# Designing a minibinder for a frog fatty-acid binding domain

The target is a lipocalin/cytosolic fatty-acid binding domain-containing protein from the frog group Hyloidea, or possibly one domain of that protein.

Target sequence: MSDISAAQPSLLYKGGCSPHFCHCLQPTSSPLLRTAPLLTATMCEEMCGMWKLTENNADDFNKYMEICGVSFLTRQAARHLRPDMDISVNNGEWCIKTMSTFKNTELKFKLGEEFEECTADGRKVQALLTFENGVLIHKQKWDGKESKITRELKDGRLVTTCSIDDASCVRVYDKK

Its binding site combines a helical stretch with nearby loops and a strand, and faces a minibinder of 69 residues.

Starting binder: EQEEEEEEELDREVLFAVRVTMKILEKGEISIDDAIDTLEGILPYAKDPILARFVRRLIRILRRRRQQQ

The target's helix presents Phe72, Leu73, Gln76, Ala77 and Arg79. Its loops supply Ser71, His80, Leu81, Arg82, Thr101 and Phe102, and the strand adds Lys52. The binder meets this surface with its first two helices and the loop between them.

Each candidate applies script-chosen substitutions to the binder, always starting from the best design so far. All structures and effects on binding here come from computation rather than experiment.

## 1. Positions 9 and 42

Problem: What happens with arginine in place of Glu9 and valine in place of Ile42?

Solution: The pair is predicted to be beneficial and is carried forward. Position 9, in the first helix, has no steady target contact before or after. In the second helix, the smaller Val42 keeps isoleucine's contacts with target Leu73 and Gln76, while binder Ala17 newly meets target Ala77. The helices may settle closer, though neither substitution is tested alone.

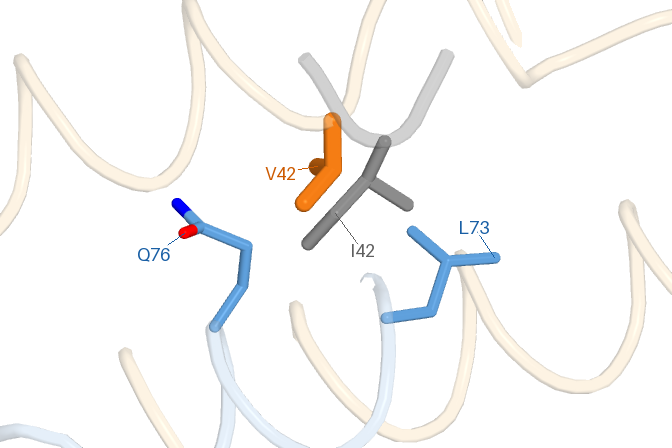
Valine in place of Ile42 beside target Leu73 and Gln76, with the old side chain gray, the new one orange and target residues blue. Only one of the repeated predictions is pictured each time, with dashes for its possible hydrogen bonds; a bond that most other predictions lack is treated as absent in the text.

## 2. Positions 10 and 30

Problem: How does the binder fare with isoleucine in place of Leu10 and tyrosine in place of Ile30?

Solution: This candidate is predicted to be strongly deleterious. Beforehand, Leu10 in the first helix grazes target Leu73, and Ile30 in the loop rests against target His80. No reliable bound arrangement emerges afterward, so contacts cannot explain the result.

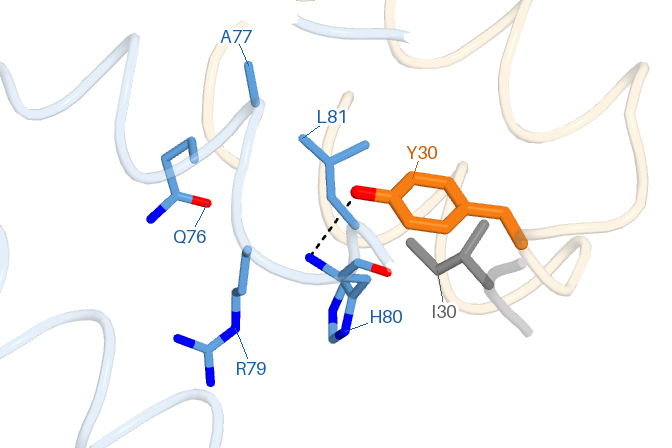
Tyrosine in place of Ile30, with target Gln76, Ala77, Arg79, His80 and Leu81.

## 3. Positions 13 and 17

Problem: What follows from arginine in place of Glu13 and aspartate in place of Ala17?

Solution: A strongly deleterious effect is predicted. The original first-helix residues touch target Leu73 and Ala77, respectively, and the altered binder cannot be placed with confidence. Burying aspartate's charge against a nonpolar methyl group is one plausible cost.

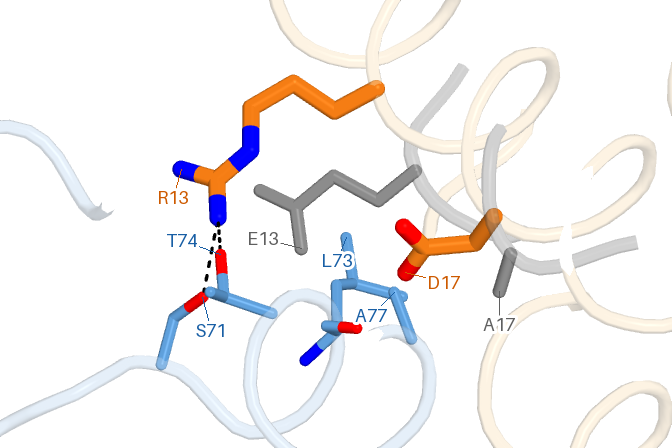
Arginine in place of Glu13 and aspartate in place of Ala17, near target Leu73 and Ala77.

## 4. Positions 29 and 34

Problem: What about glutamine in place of Glu29 and threonine in place of Asp34?

Solution: Together they are predicted to be highly deleterious. In the loop, Glu29 only brushes target His80, Arg82 and Thr101, whereas Gln29 hydrogen-bonds to Thr101. Position 34, in the second helix, stays against His80. However, binder Phe16 and Ala17 lose target Ala77, and binder Ile24 loses His80. That lost packing may outweigh the new bond.

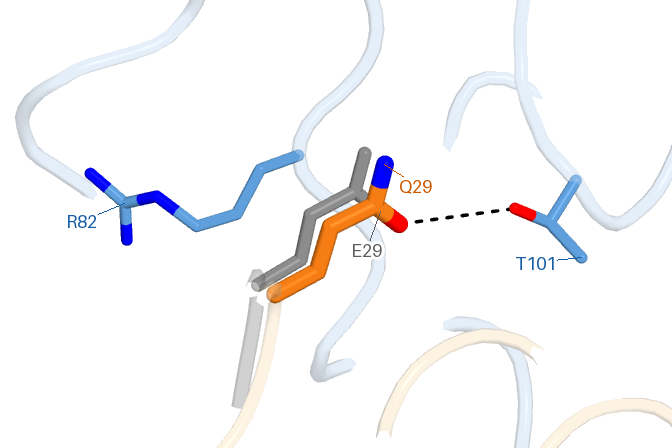
Glutamine in place of Glu29, with target Arg82 and Thr101.

## 5. Positions 13 and 17

Problem: What comes of serine in place of Glu13 and glutamine in place of Ala17?

Solution: The prediction is strongly deleterious. The old contacts with target Leu73 and Ala77 give way to an uncertain complex. Glutamine is uncharged, so if position 17 is responsible, size or polarity may matter as well as charge.

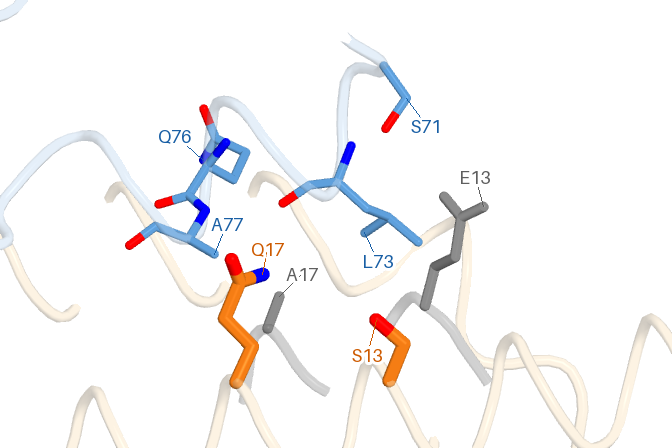
Glutamine in place of Ala17 and serine in place of Glu13, near target Leu73, Gln76 and Ala77.

## 6. Positions 13 and 38

Problem: How do arginine in place of Glu13 and glutamine in place of Thr38 affect the design?

Solution: They are predicted to be severely deleterious. Glu13 originally lies against target Leu73, and second-helix Thr38 against target Gln76. The new complex is too uncertain to interpret. Every candidate lacking an acid at position 13 has fared badly, but always with a second substitution.

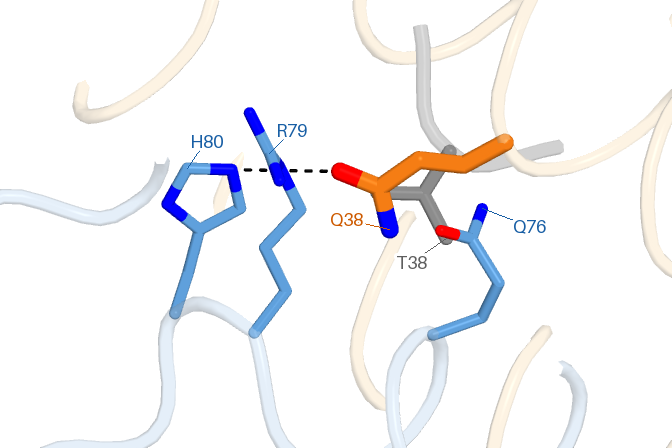
Glutamine in place of Thr38, with target Gln76, Arg79 and His80.

## 7. Positions 17 and 41

Problem: What happens with valine in place of Ala17 and asparagine in place of Gly41?

Solution: This pair is predicted to be strongly beneficial, and both substitutions stay. Val17 keeps alanine's contact with target Ala77 and adds Gln76. In the second helix, Gly41 scarcely reaches target Phe72, but Asn41 sits against it and both touches and hydrogen-bonds to target Gln76. Binder Glu29 also gains a salt bridge to target Lys52. The larger side chains plausibly fill spare room, one with nonpolar bulk and the other with an amide suited to glutamine's.

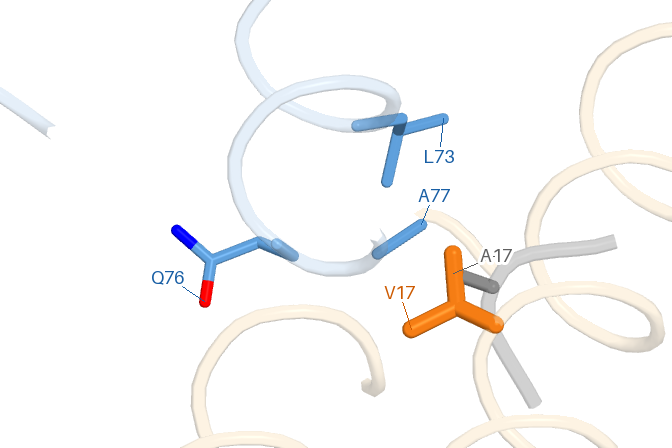
Valine in place of Ala17, with target Leu73, Gln76 and Ala77.

## 8. Positions 16 and 34

Problem: What follows from methionine in place of Phe16 and valine in place of Asp34?

Solution: The change is predicted to be beneficial, making this the best design so far. Flexible Met16, in the first helix, retains target Phe102 and also reaches Ala77. Val34 meets target His80 as aspartate does, perhaps with a smaller cost for shedding water. Elsewhere, binder Val17 trades target Ala77 for Leu73, and binder Ile24 loses His80. Neither substitution can take sole credit.

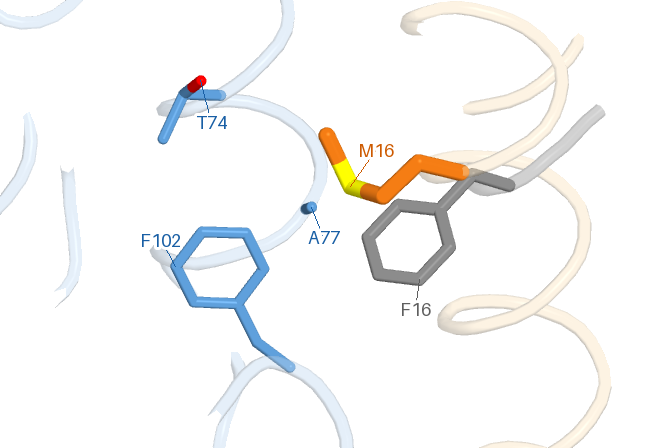
Methionine in place of Phe16, with target Thr74, Ala77 and Phe102.

## 9. Positions 16 and 27

Problem: What is the effect of glutamate in place of Met16 and arginine in place of Lys27?

Solution: It is predicted to be neutral, so neither is kept. Glu16 holds target Phe102 but loses Ala77, which binder Val17 regains. In the first helix, Arg27 turns a faint contact with target Thr101 into a hydrogen bond, and binder Arg19 bonds to that threonine's backbone. The salt bridge to target Lys52 disappears, so gains and losses may cancel.

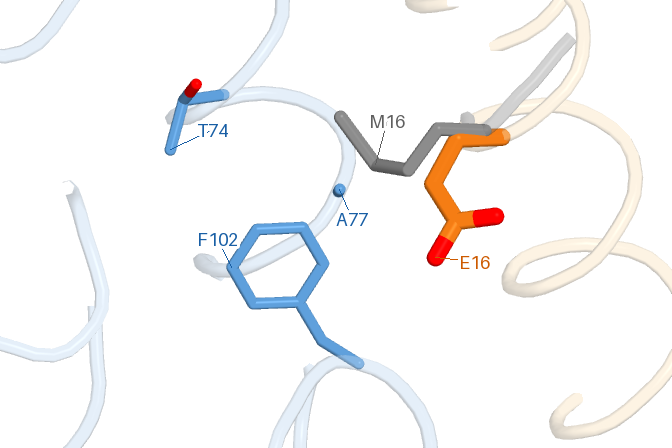
Glutamate in place of Met16, with target Thr74, Ala77 and Phe102.

## 10. Positions 14 and 17

Problem: How does the binder fare with tyrosine in place of Val14 and leucine in place of Val17?

Solution: The predicted effect is strongly deleterious. Position 14, in the first helix, stays on target Leu73, while Leu17 keeps target Gln76 and swaps Leu73 for Ala77. Binder Glu13 gains hydrogen bonds to target Ser71 and Thr74. Yet the binder loses Met16's contact with target Ala77, Asp37's salt bridge to target Arg79 and Asn41's hydrogen bond. The extra bulk may shift both helices.

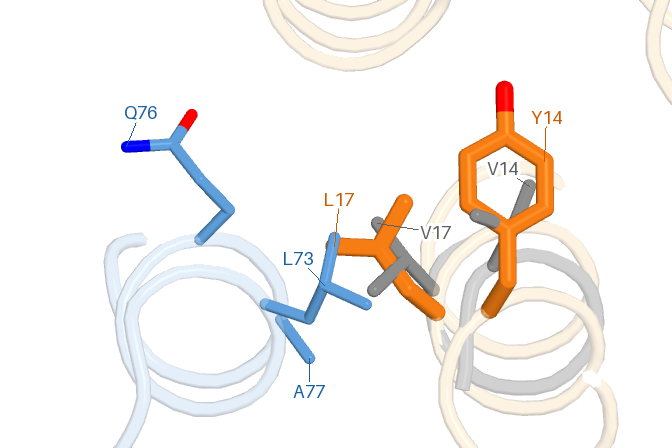
Leucine in place of Val17 and tyrosine in place of Val14, with target Leu73, Gln76 and Ala77.

## 11. Positions 37 and 65

Problem: What about glutamate in place of Asp37 and methionine in place of Arg65?

Solution: This candidate is predicted to be neutral and is set aside. In the second helix, Asp37's salt bridge with target Arg79 dwindles to a glancing contact, suggesting that the bridge is dispensable. Position 65, in the third helix, makes no lasting target contact either way.

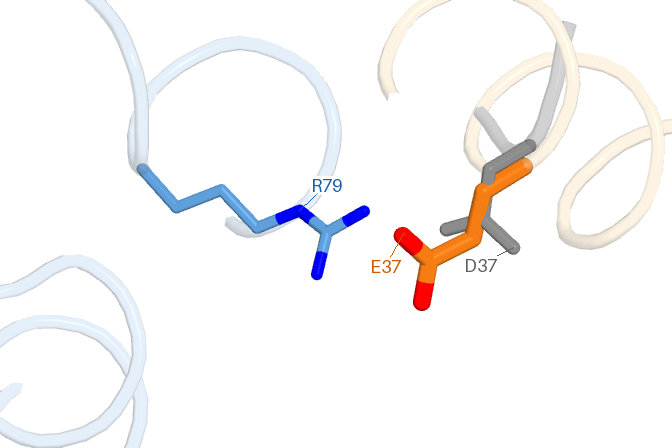
Glutamate in place of Asp37, with target Arg79.

## 12. Positions 13 and 14

Problem: What comes of aspartate in place of Glu13 and leucine in place of Val14?

Solution: A neutral result is predicted, leaving the best design so far unchanged. The shorter acid still touches target Leu73, while Leu14 loosens valine's contact with it. The bridge to target Arg79 and binder Asn41's packing against target Gln76 also go, so the contacts do not explain why so little changes.

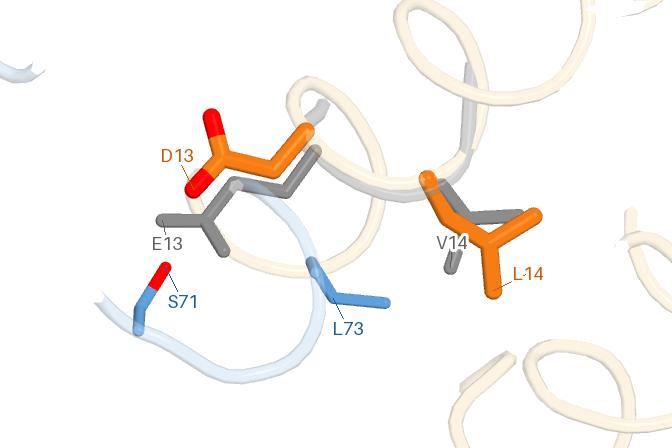
Aspartate in place of Glu13 and leucine in place of Val14, with target Ser71 and Leu73.

## 13. Positions 13 and 20

Problem: What happens with aspartate in place of Glu13 and phenylalanine in place of Val20?

Solution: The combination is predicted to be highly deleterious. Asp13 keeps target Leu73. In the first helix, Val20 touches target Thr101 and Phe102, and Phe20 adds Ala77 and Leu81. Meanwhile, binder Met16 loses target Ala77, binder Val17 loses target Gln76, and the bridge to target Lys52 breaks. Since the previous candidate tolerates Asp13, crowding by the ring is the likelier cause.

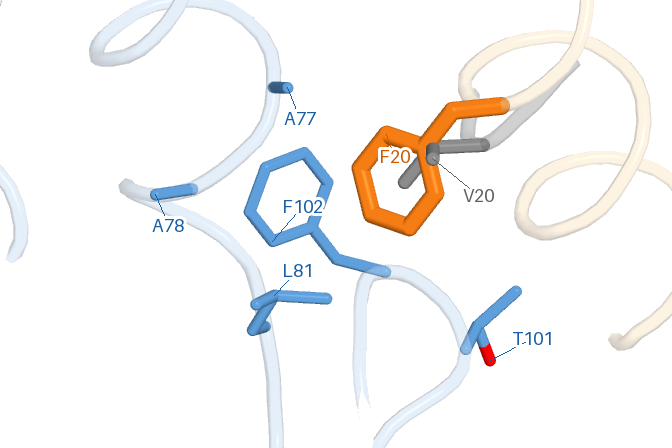
Phenylalanine in place of Val20, with target Ala77, Leu81, Thr101 and Phe102.

## 14. Positions 29 and 38

Problem: How do tryptophan in place of Glu29 and leucine in place of Thr38 affect the design?

Solution: They are predicted to be strongly deleterious. Trp29 still lies against target Arg82 but lacks the charge to pair with Lys52. Leu38 keeps target Gln76 and adds His80, and binder Arg19 bonds to target Thr101's backbone. However, binder Ile24 and Asn41 lose packing against Thr101 and Gln76, respectively, and the bridge to target Arg79 goes. Added bulk may disturb the fit.

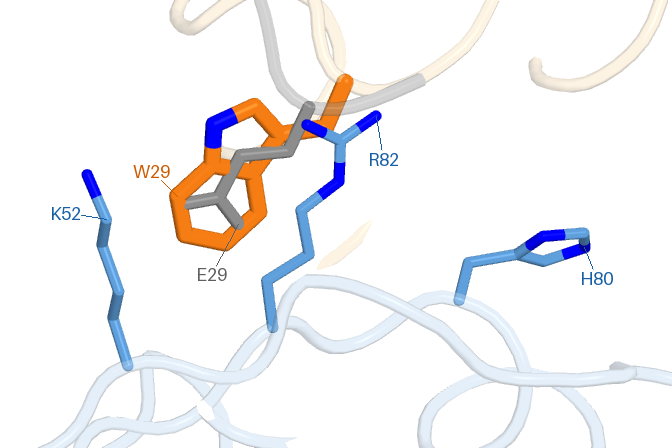
Tryptophan in place of Glu29, with target Lys52, His80 and Arg82.

## 15. Positions 23 and 34

Problem: What follows from glutamate in place of Lys23 and phenylalanine in place of Val34?

Solution: The pair is predicted to be deleterious. Position 23, in the first helix, stays against target Thr101 despite its reversed charge. Phe34 keeps target His80 and adds Arg79. Binder Thr21 and Ile24 also gain contact with His80, the threonine forming a hydrogen bond. These gains leave the decline unexplained.

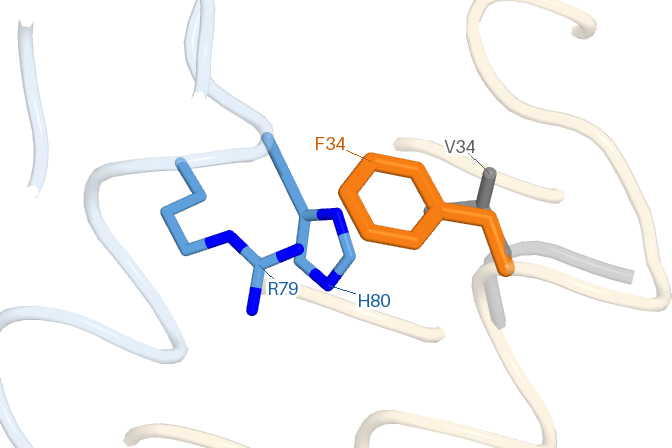
Phenylalanine in place of Val34, with target Arg79 and His80.

## What this target wants

The best design overall is candidate 8, carrying Arg9, Met16, Val17, Val34, Asn41 and Val42. Together, these substitutions are predicted to be strongly beneficial relative to the start, and the interface is modelled with confidence.

Final binder: EQEEEEEERLDREVLMVVRVTMKILEKGEISIDVAIDTLENVLPYAKDPILARFVRRLIRILRRRRQQQ

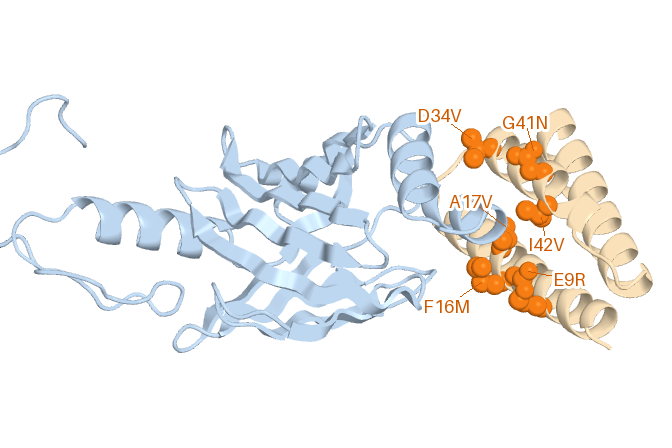
The final complex, with the target pale blue, the binder pale orange and the substituted side chains as orange spheres.

The predictions favor compact nonpolar side chains at the center: binder Val17 and Val42 against target Leu73 and Gln76, Val20 against target Thr101 and Phe102, and Ile30 and Val34 against target His80. Around them, they favor Met16 beside target Phe102, with Thr38 and the hydrogen-bonding Asn41 beside target Gln76. Binder Tyr45, never varied, covers target Phe72 and Leu73. Acids at binder positions 13 and 29 appear worth keeping, although either salt bridge can vanish in a neutral candidate.

Because substitutions come in pairs, the warnings are inferences. The predictions disfavor polar residues or anything larger than valine at binder position 17, longer side chains at 38, and aromatic rings at 14, 20, 29, 30 and 34. They favor filling small gaps while preserving the fit of neighboring residues.